# A minibinder for a four helix bundle protein from Bacteroidota

Target sequence: MKMSNADFNEQLRRRTKDFALKVIFLSNDLPRIESAKILARQLVRSATSVAANFRSACRGRSKAEFFSKICIVVEEADETQFWLEMLQDSNIVTDERISQLHNEISQILAITTTIKHKIQSQQ

Starting binder: MTLTERVQARLDIAIEIALEQNLTELAALRVMVNQYDHLMDRVKEFERAGELGKAEVARADAEKFGEEIVKLLDEFIAKVRETKRRLGL

Folding the sequences together gives this model.
Amino acid sequence: MKMSNADFNEQLRRRTKDFALKVIFLSNDLPRIESAKILARQLVRSATSVAANFRSACRGRSKAEFFSKICIVVEEADETQFWLEMLQDSNIVTDERISQLHNEISQILAITTTIKHKIQSQQ
Amino acid sequence: MTLTERVQARLDIAIEIALEQNLTELAALRVMVNQYDHLMDRVKEFERAGELGKAEVARADAEKFGEEIVKLLDEFIAKVRETKRRLGL
Repeated sequence: MKMSNADFNEQLRRRTKDFALKVIFLSNDLPRIESAKILARQLVRSATSVAANFRSACRGRSKAEFFSKICIVVEEADETQFWLEMLQDSNIVTDERISQLHNEISQILAITTTIKHKIQSQQ
Repeated sequence: MTLTERVQARLDIAIEIALEQNLTELAALRVMVNQYDHLMDRVKEFERAGELGKAEVARADAEKFGEEIVKLLDEFIAKVRETKRRLGL
């Protein structure tokens, strides 16, 4: 059965929220060391910002508001990807959750970067 | 595994990667179409409320974006058709 475009967009919005929730859960499981606490604070802030700003973009009142929010999502998604790499490369997180989250944010980043570039290409 | 089998396995991976790039671009276009639909819903809300000046401004914004999306969809369709031709699909 073919998914409607509205259903697709709602599923993607929920996907960004679910990602942010998984980041929160991962952050609660980190070792109680100072570097992990600092990285977790940064990661949770940026990951929840991705979800909040994507939700806001979908409710934009104009093309310009949509584009502005998408640009924020790109920045926050890129930052989130970096914090996940820091947790992985520092060996603070070594289980498969880190690679799963990194893959998910990489897909979110790819989609939103593509939206940004397509809108820019029309200018 | 034979050399021929090693070659074919790598080709299959390359094809999958190429198709995944089209899926990312399609996802991006679908989000943009959804935003266009949202903007048109706002136009209808303004018209229903009798706010015809706001409806006119919102319609101009939405329709300009819609024309851009049509052009981008045409480009994507052409790209997918070319990709499938090159891959023998």

All structures and outcomes described here were computed, and none was tested experimentally.

## Target K118 and the binder's first helix

The first design, E25->V on the binder's second helix, sent computed binding sharply down. The glutamate had lain against target K118 and formed a salt bridge with it, whereas the valine variant could not be placed reliably on the target. Valine is short and uncharged, so losing that ion pair was a likely cause. The starting binder remained the parent, the design on which the next swap was made.

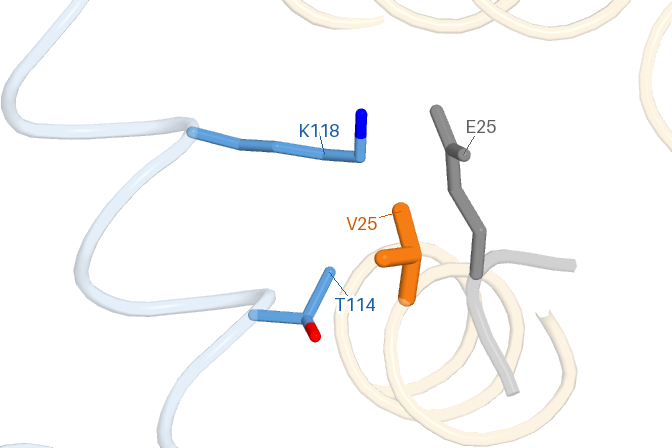
E25->V near target T114 and K118, with the old side chain in gray, the new one in orange and target residues in blue. Dashes in these pictures mark polar contacts in a single prediction; only those that persist from model to model count as bonds in the text.

With L11->N, in helix 1, computed binding went up. Neither side chain held a lasting contact with the target, but helix 2 engaged it differently. Binder V31 gained contact with target F8 and N9, including a backbone hydrogen bond to N9, while binder R30 lost its hydrogen bonds to the backbone of target M3 and S4. The benefit was presumably indirect, and this design became the parent.

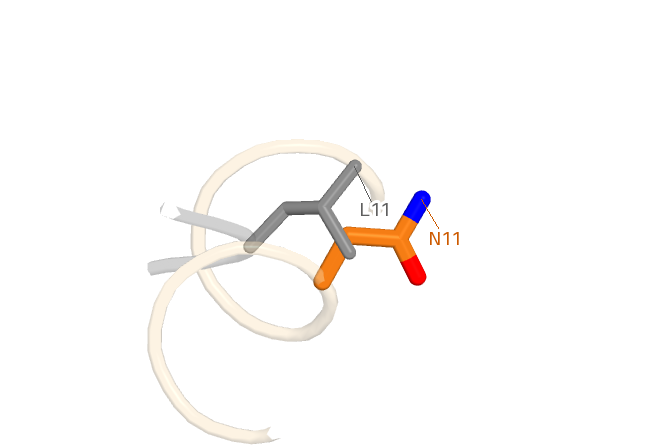
L11->N, with no target residue near enough to be drawn.

## Beside target F66

Q35->F, in helix 2, left computed binding about level. The parent's glutamine rested against target C58 and F66, and the ring kept both while also reaching G60 and S62. Other contacts came and went, with binder L39 losing target R61, for instance. The site evidently had room for an aromatic group without rewarding it, and the swap was not kept.

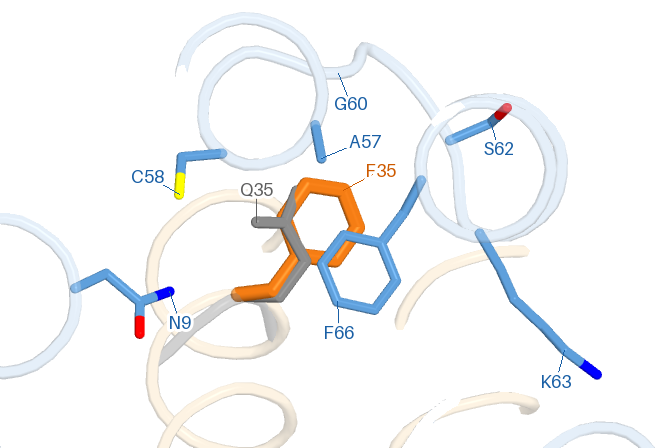
Q35->F among target C58, G60, S62 and F66.

Computed binding went down with Q35->L. Leucine still touched target F66 but no longer C58, and binder V31 and N34 lost hydrogen bonds to target N9 and N5, respectively. Since both glutamine and phenylalanine had served, reach probably mattered more here than hydrophobicity. The parent kept Q35.

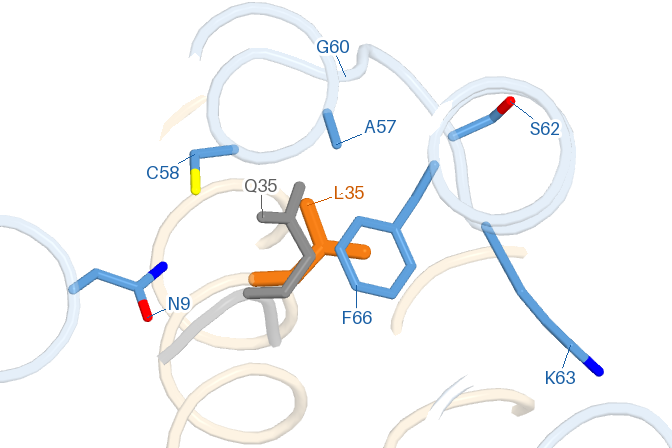
Q35->L beside target C58 and F66.

## The third helix and the start of the second

K64->E reversed a charge on helix 3 and made no real difference to computed binding. Neither lysine nor glutamate engaged the target consistently, which would explain the indifference. The swap was dropped.

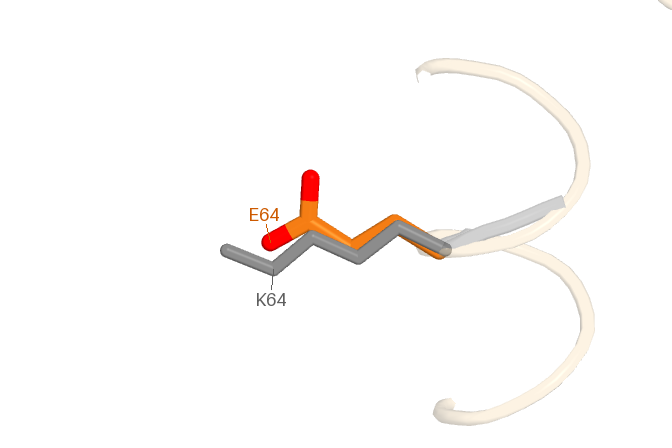
K64->E, with no target residue within drawing range.

Further along that helix, L72->E also left computed binding much as it was. Leucine had leaned on target K118 and Q122. Glutamate stayed against K118, made a salt bridge to it and hydrogen bonded to S121 and Q122, while binder V31 and Q35 lost contact with target N9 and C58. The new polar bonds may only have repaid those losses and the cost of shedding water. L72 stayed.

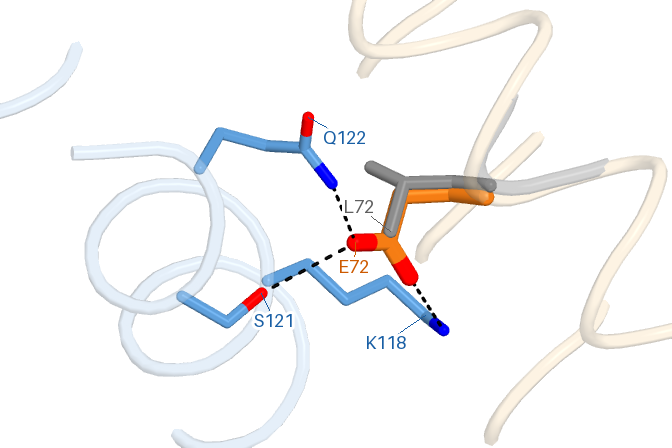
L72->E alongside target K118, S121 and Q122.

E20->P, near the start of helix 2, drove computed binding strongly up. The position had no persistent contact with the target before or after. Elsewhere, binder N11 now hydrogen bonded to target N5, and binder R30 recovered its bonds to the backbone of target M3 and S4, while binder V31 gave up target F8 and N9. Proline restricts the backbone and is often comfortable in a helix's first turn, so it may have steadied the binding helix, though the contacts alone do not establish that. The new parent carried L11->N/E20->P.

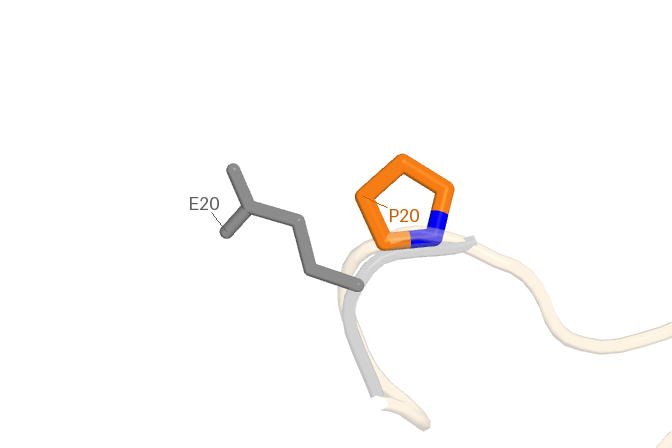
E20->P, with no target residue close enough to show.

## The central faces of helices 2 and 3

Computed binding held roughly steady with A27->V. Like alanine, valine sat against target F8 and I111, so this hydrophobic patch seemed able to take a little more bulk. Around target N5, binder Q8 and N34 gained hydrogen bonds while R30 lost its own. With no net advantage, the parent kept alanine.

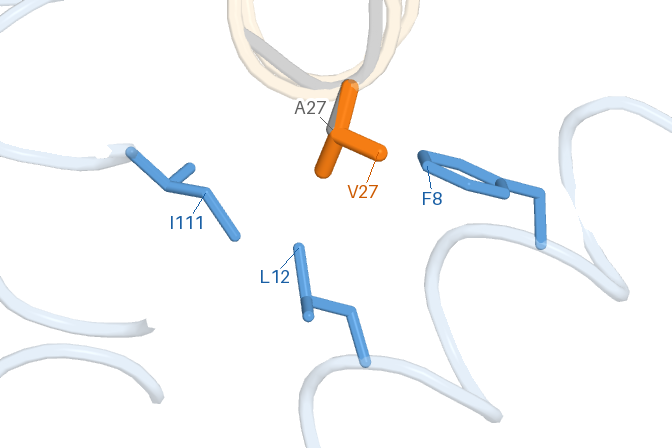
A27->V facing target F8, L12 and I111.

For Q35->V, computed binding went down steeply. In the current parent, glutamine hydrogen bonded to the backbone of target G60 and touched F66; with valine, no trustworthy complex emerged. This extended the earlier pattern, in which the longer glutamine and phenylalanine did better than leucine. Valine was probably too short to span the gap, and its branching next to the backbone also suits a helix poorly. It was discarded.

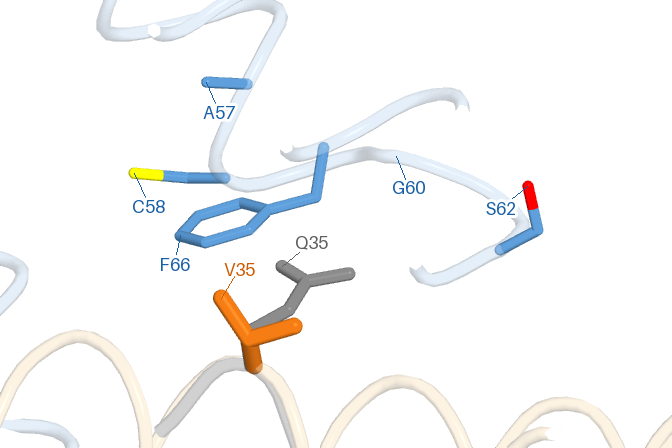
Q35->V near target G60, S62 and F66.

F65->Y added just a hydroxyl on helix 3, and computed binding went far down. The phenylalanine had nestled against target K63, F66 and I119, but the tyrosine variant had no dependable binding mode. A hydroxyl pushed into such a largely nonpolar site could clash or be buried without a partner, either of which would account for the loss. F65 was retained.

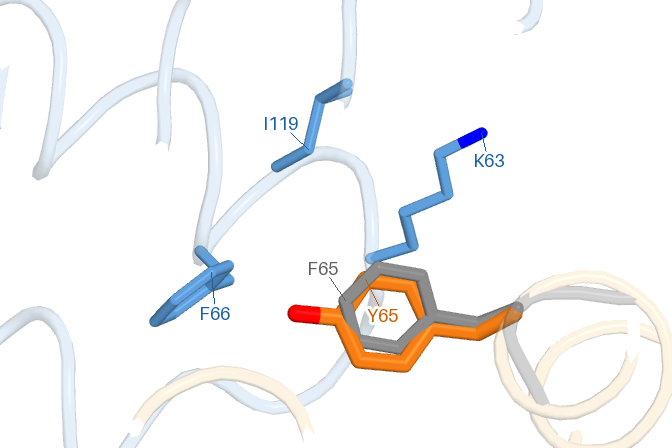
F65->Y against target K63, F66 and I119.

The helix 2 swap M32->I had little effect on computed binding. Isoleucine took over methionine's contacts with target I115 and K118, although binder F65 slipped away from target F66. Either hydrophobic shape apparently covered this surface adequately, and the parent was unchanged.

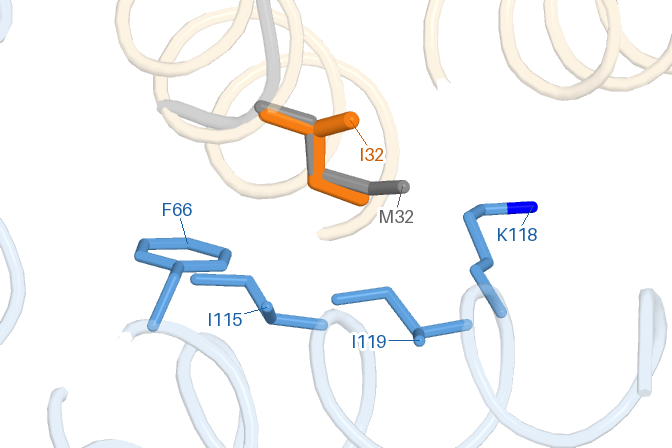
M32->I next to target I115, K118 and I119.

Computed binding went down heavily when helix 3 received E68->N. The glutamate had formed a salt bridge with target K63 and lain against Q122, and without it the binder's placement became uncertain. Asparagine is both neutral and shorter, so this design could not separate charge from reach. It was not carried forward.

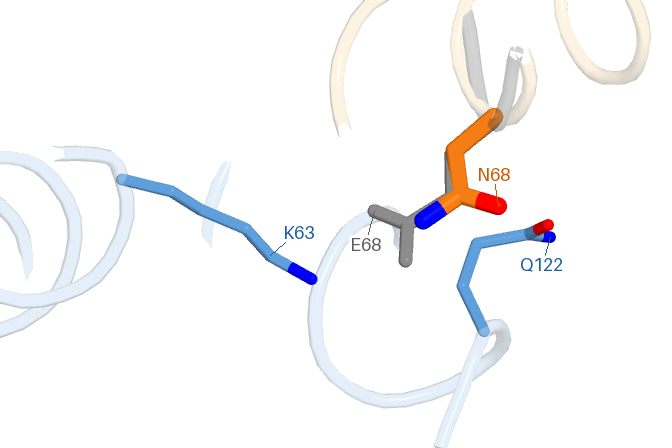
E68->N with target K63 and Q122.

Back on helix 2, A28->L took computed binding a long way down. Alanine had fitted against target T114 and I115, and the leucine variant yielded no convincing complex. The helices probably approached too closely here to admit a larger side chain, however hydrophobic. A28 stayed.

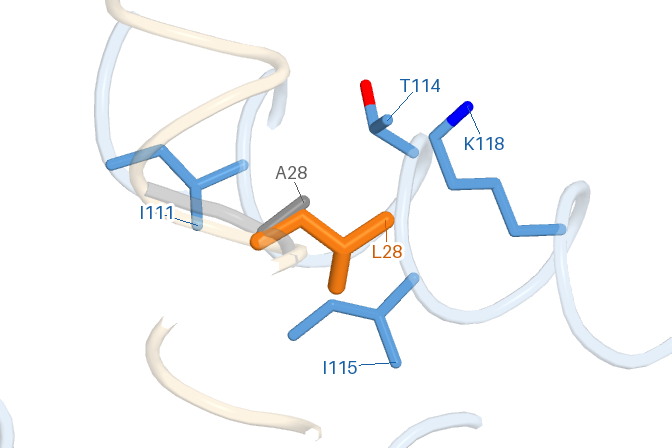
A28->L opposite target I111, T114, I115 and K118.

## Around the rim

R42->W, further along helix 2, brought computed binding down by a wide margin. Arginine had lain along R61 in a target loop, whereas the tryptophan variant found no well-defined position. A rigid, bulky ring may have fitted that loop less well than a flexible, water-friendly chain, though the modest original contact hardly explains so large a loss. The parent kept R42.

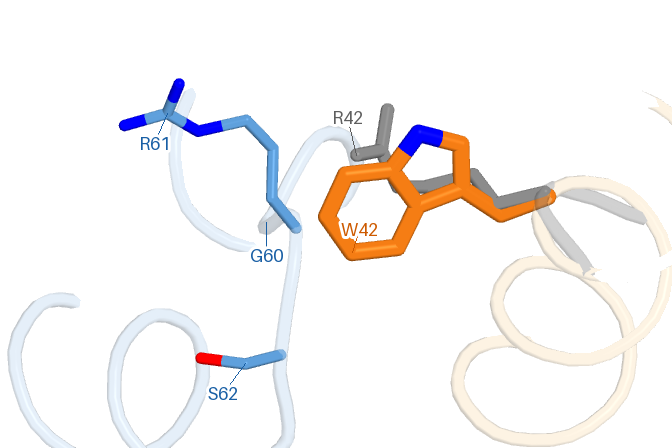
R42->W by target G60, R61 and S62.

After K71->G in helix 3, computed binding was essentially unchanged. Lysine had only grazed target Q122, and glycine lost even that, so the side chain seemed to contribute little. The swap was not adopted.

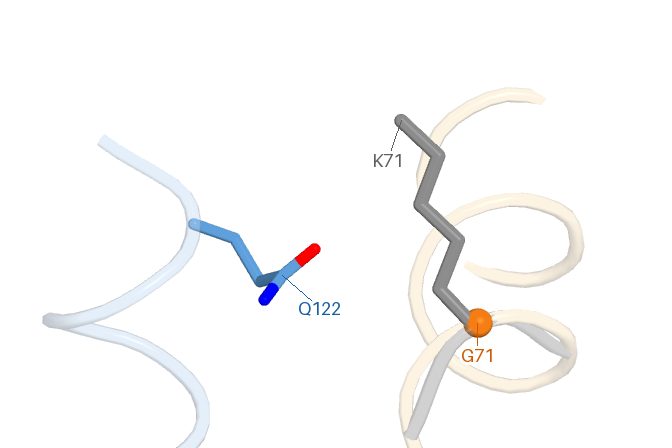
K71->G near target Q122.

With D12->V in helix 1, computed binding went sharply down. Aspartate had merely brushed target K2, yet the valine variant could not be positioned with any certainty. The contacts do not explain this, although a lost attraction to the lysine or a disturbance of the binder's helix is possible. D12 was kept.

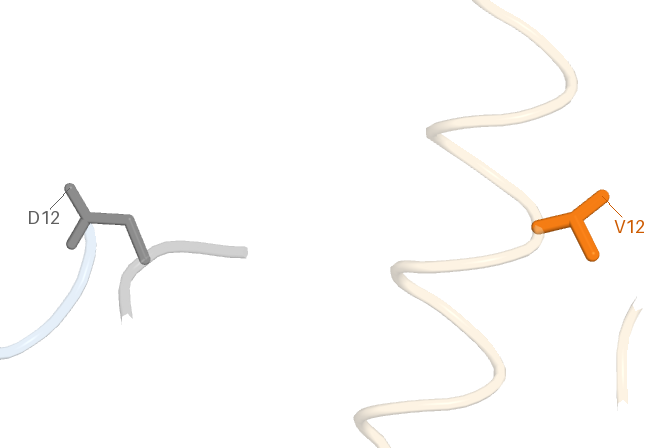
D12->V, with no target residue near enough to appear.

A turn along the same helix, E16->Q left computed binding about where it was. The glutamate's faint contact with target K2 disappeared with glutamine, suggesting that this charge was dispensable. The parent stood.

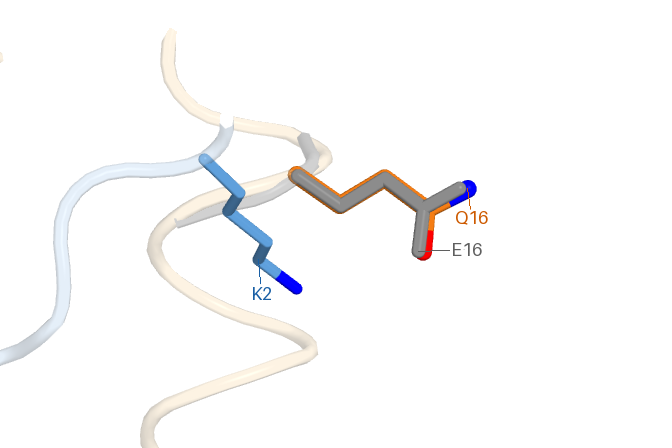
E16->Q near target K2.

N11->M produced no appreciable shift in computed binding. Asparagine's hydrogen bond to target N5 gave way to a glancing methionine contact, and binder R30 no longer rested against N5. That bond therefore seemed inessential, and the earlier gain at position 11 may have owed more to removing leucine than to adding asparagine. N11 stayed in the parent.

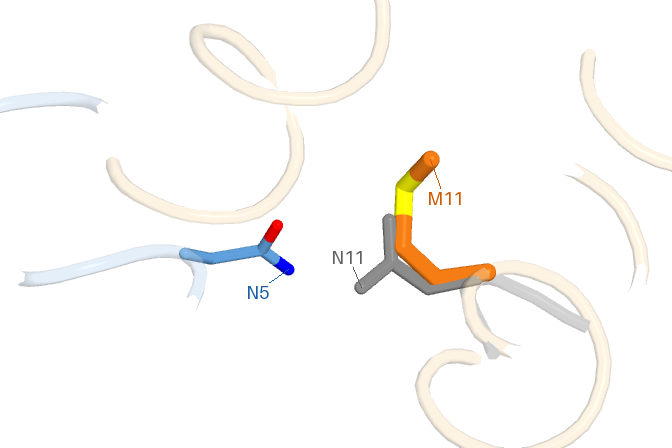
N11->M beside target N5.

E68->Q, on helix 3, sent computed binding far down. Glutamine maintained neither the salt bridge to target K63 nor the contact with Q122, and binder R30 loosened its hold on target S4 and N5. Because glutamine has nearly the shape of glutamate, this result and the asparagine design together pointed to the negative charge as the important feature. The swap was rejected.

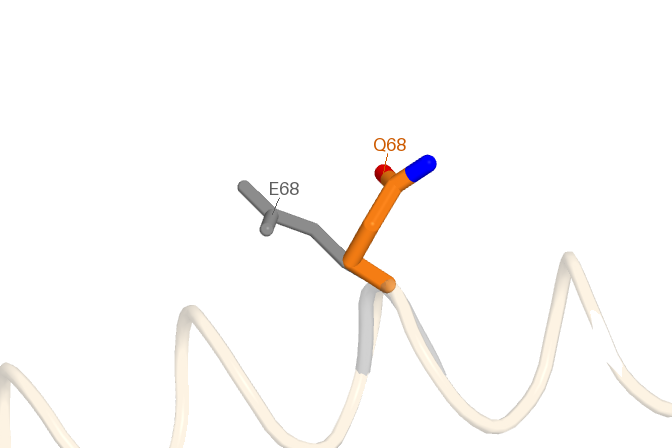
E68->Q, with no target residue close enough to be drawn.

## What the target wants from a binder

The best design overall carried L11->N/E20->P, and its computed binding was far above that of the starting binder, with a confidently predicted interface.

Final binder: MTLTERVQARNDIAIEIALPQNLTELAALRVMVNQYDHLMDRVKEFERAGELGKAEVARADAEKFGEEIVKLLDEFIAKVRETKRRLGL

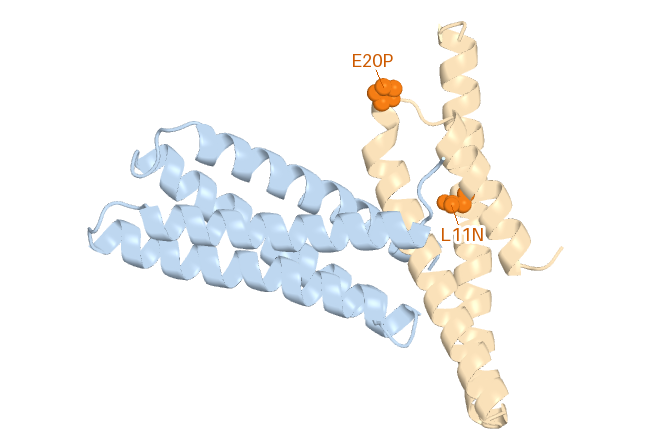
The whole final complex, with the target in pale blue, the binder in pale orange and the side chains that differ from the start as orange spheres.

The predictions favor a close-fitting nonpolar centre built from binder helices 2 and 3. Binder A28 should stay small against target T114 and I115, and F65 should remain an unsubstituted ring against target F66 and I119. Binder position 27 accepts alanine or valine, and position 32 methionine or isoleucine. Position 35 appears to need reach toward the target's C58 to G60 stretch, supplied by glutamine or phenylalanine, less well by leucine and poorly by valine.

Around that centre, the predictions favor acidic side chains at binder 25 and 68, paired with target K118 and K63. An extra salt bridge from binder 72 brought no gain. Binder V31, against target F54, F66 and I115, and binder R30, against the target's N-terminal segment, also carry the modelled interface, though neither was varied.

Away from the centre, the predictions favor proline at binder 20 and asparagine or methionine over leucine at 11, probably through indirect effects. They argue against valine at binder 12, tryptophan at 42, added bulk at 28 or 65, and neutralizing either E25 or E68.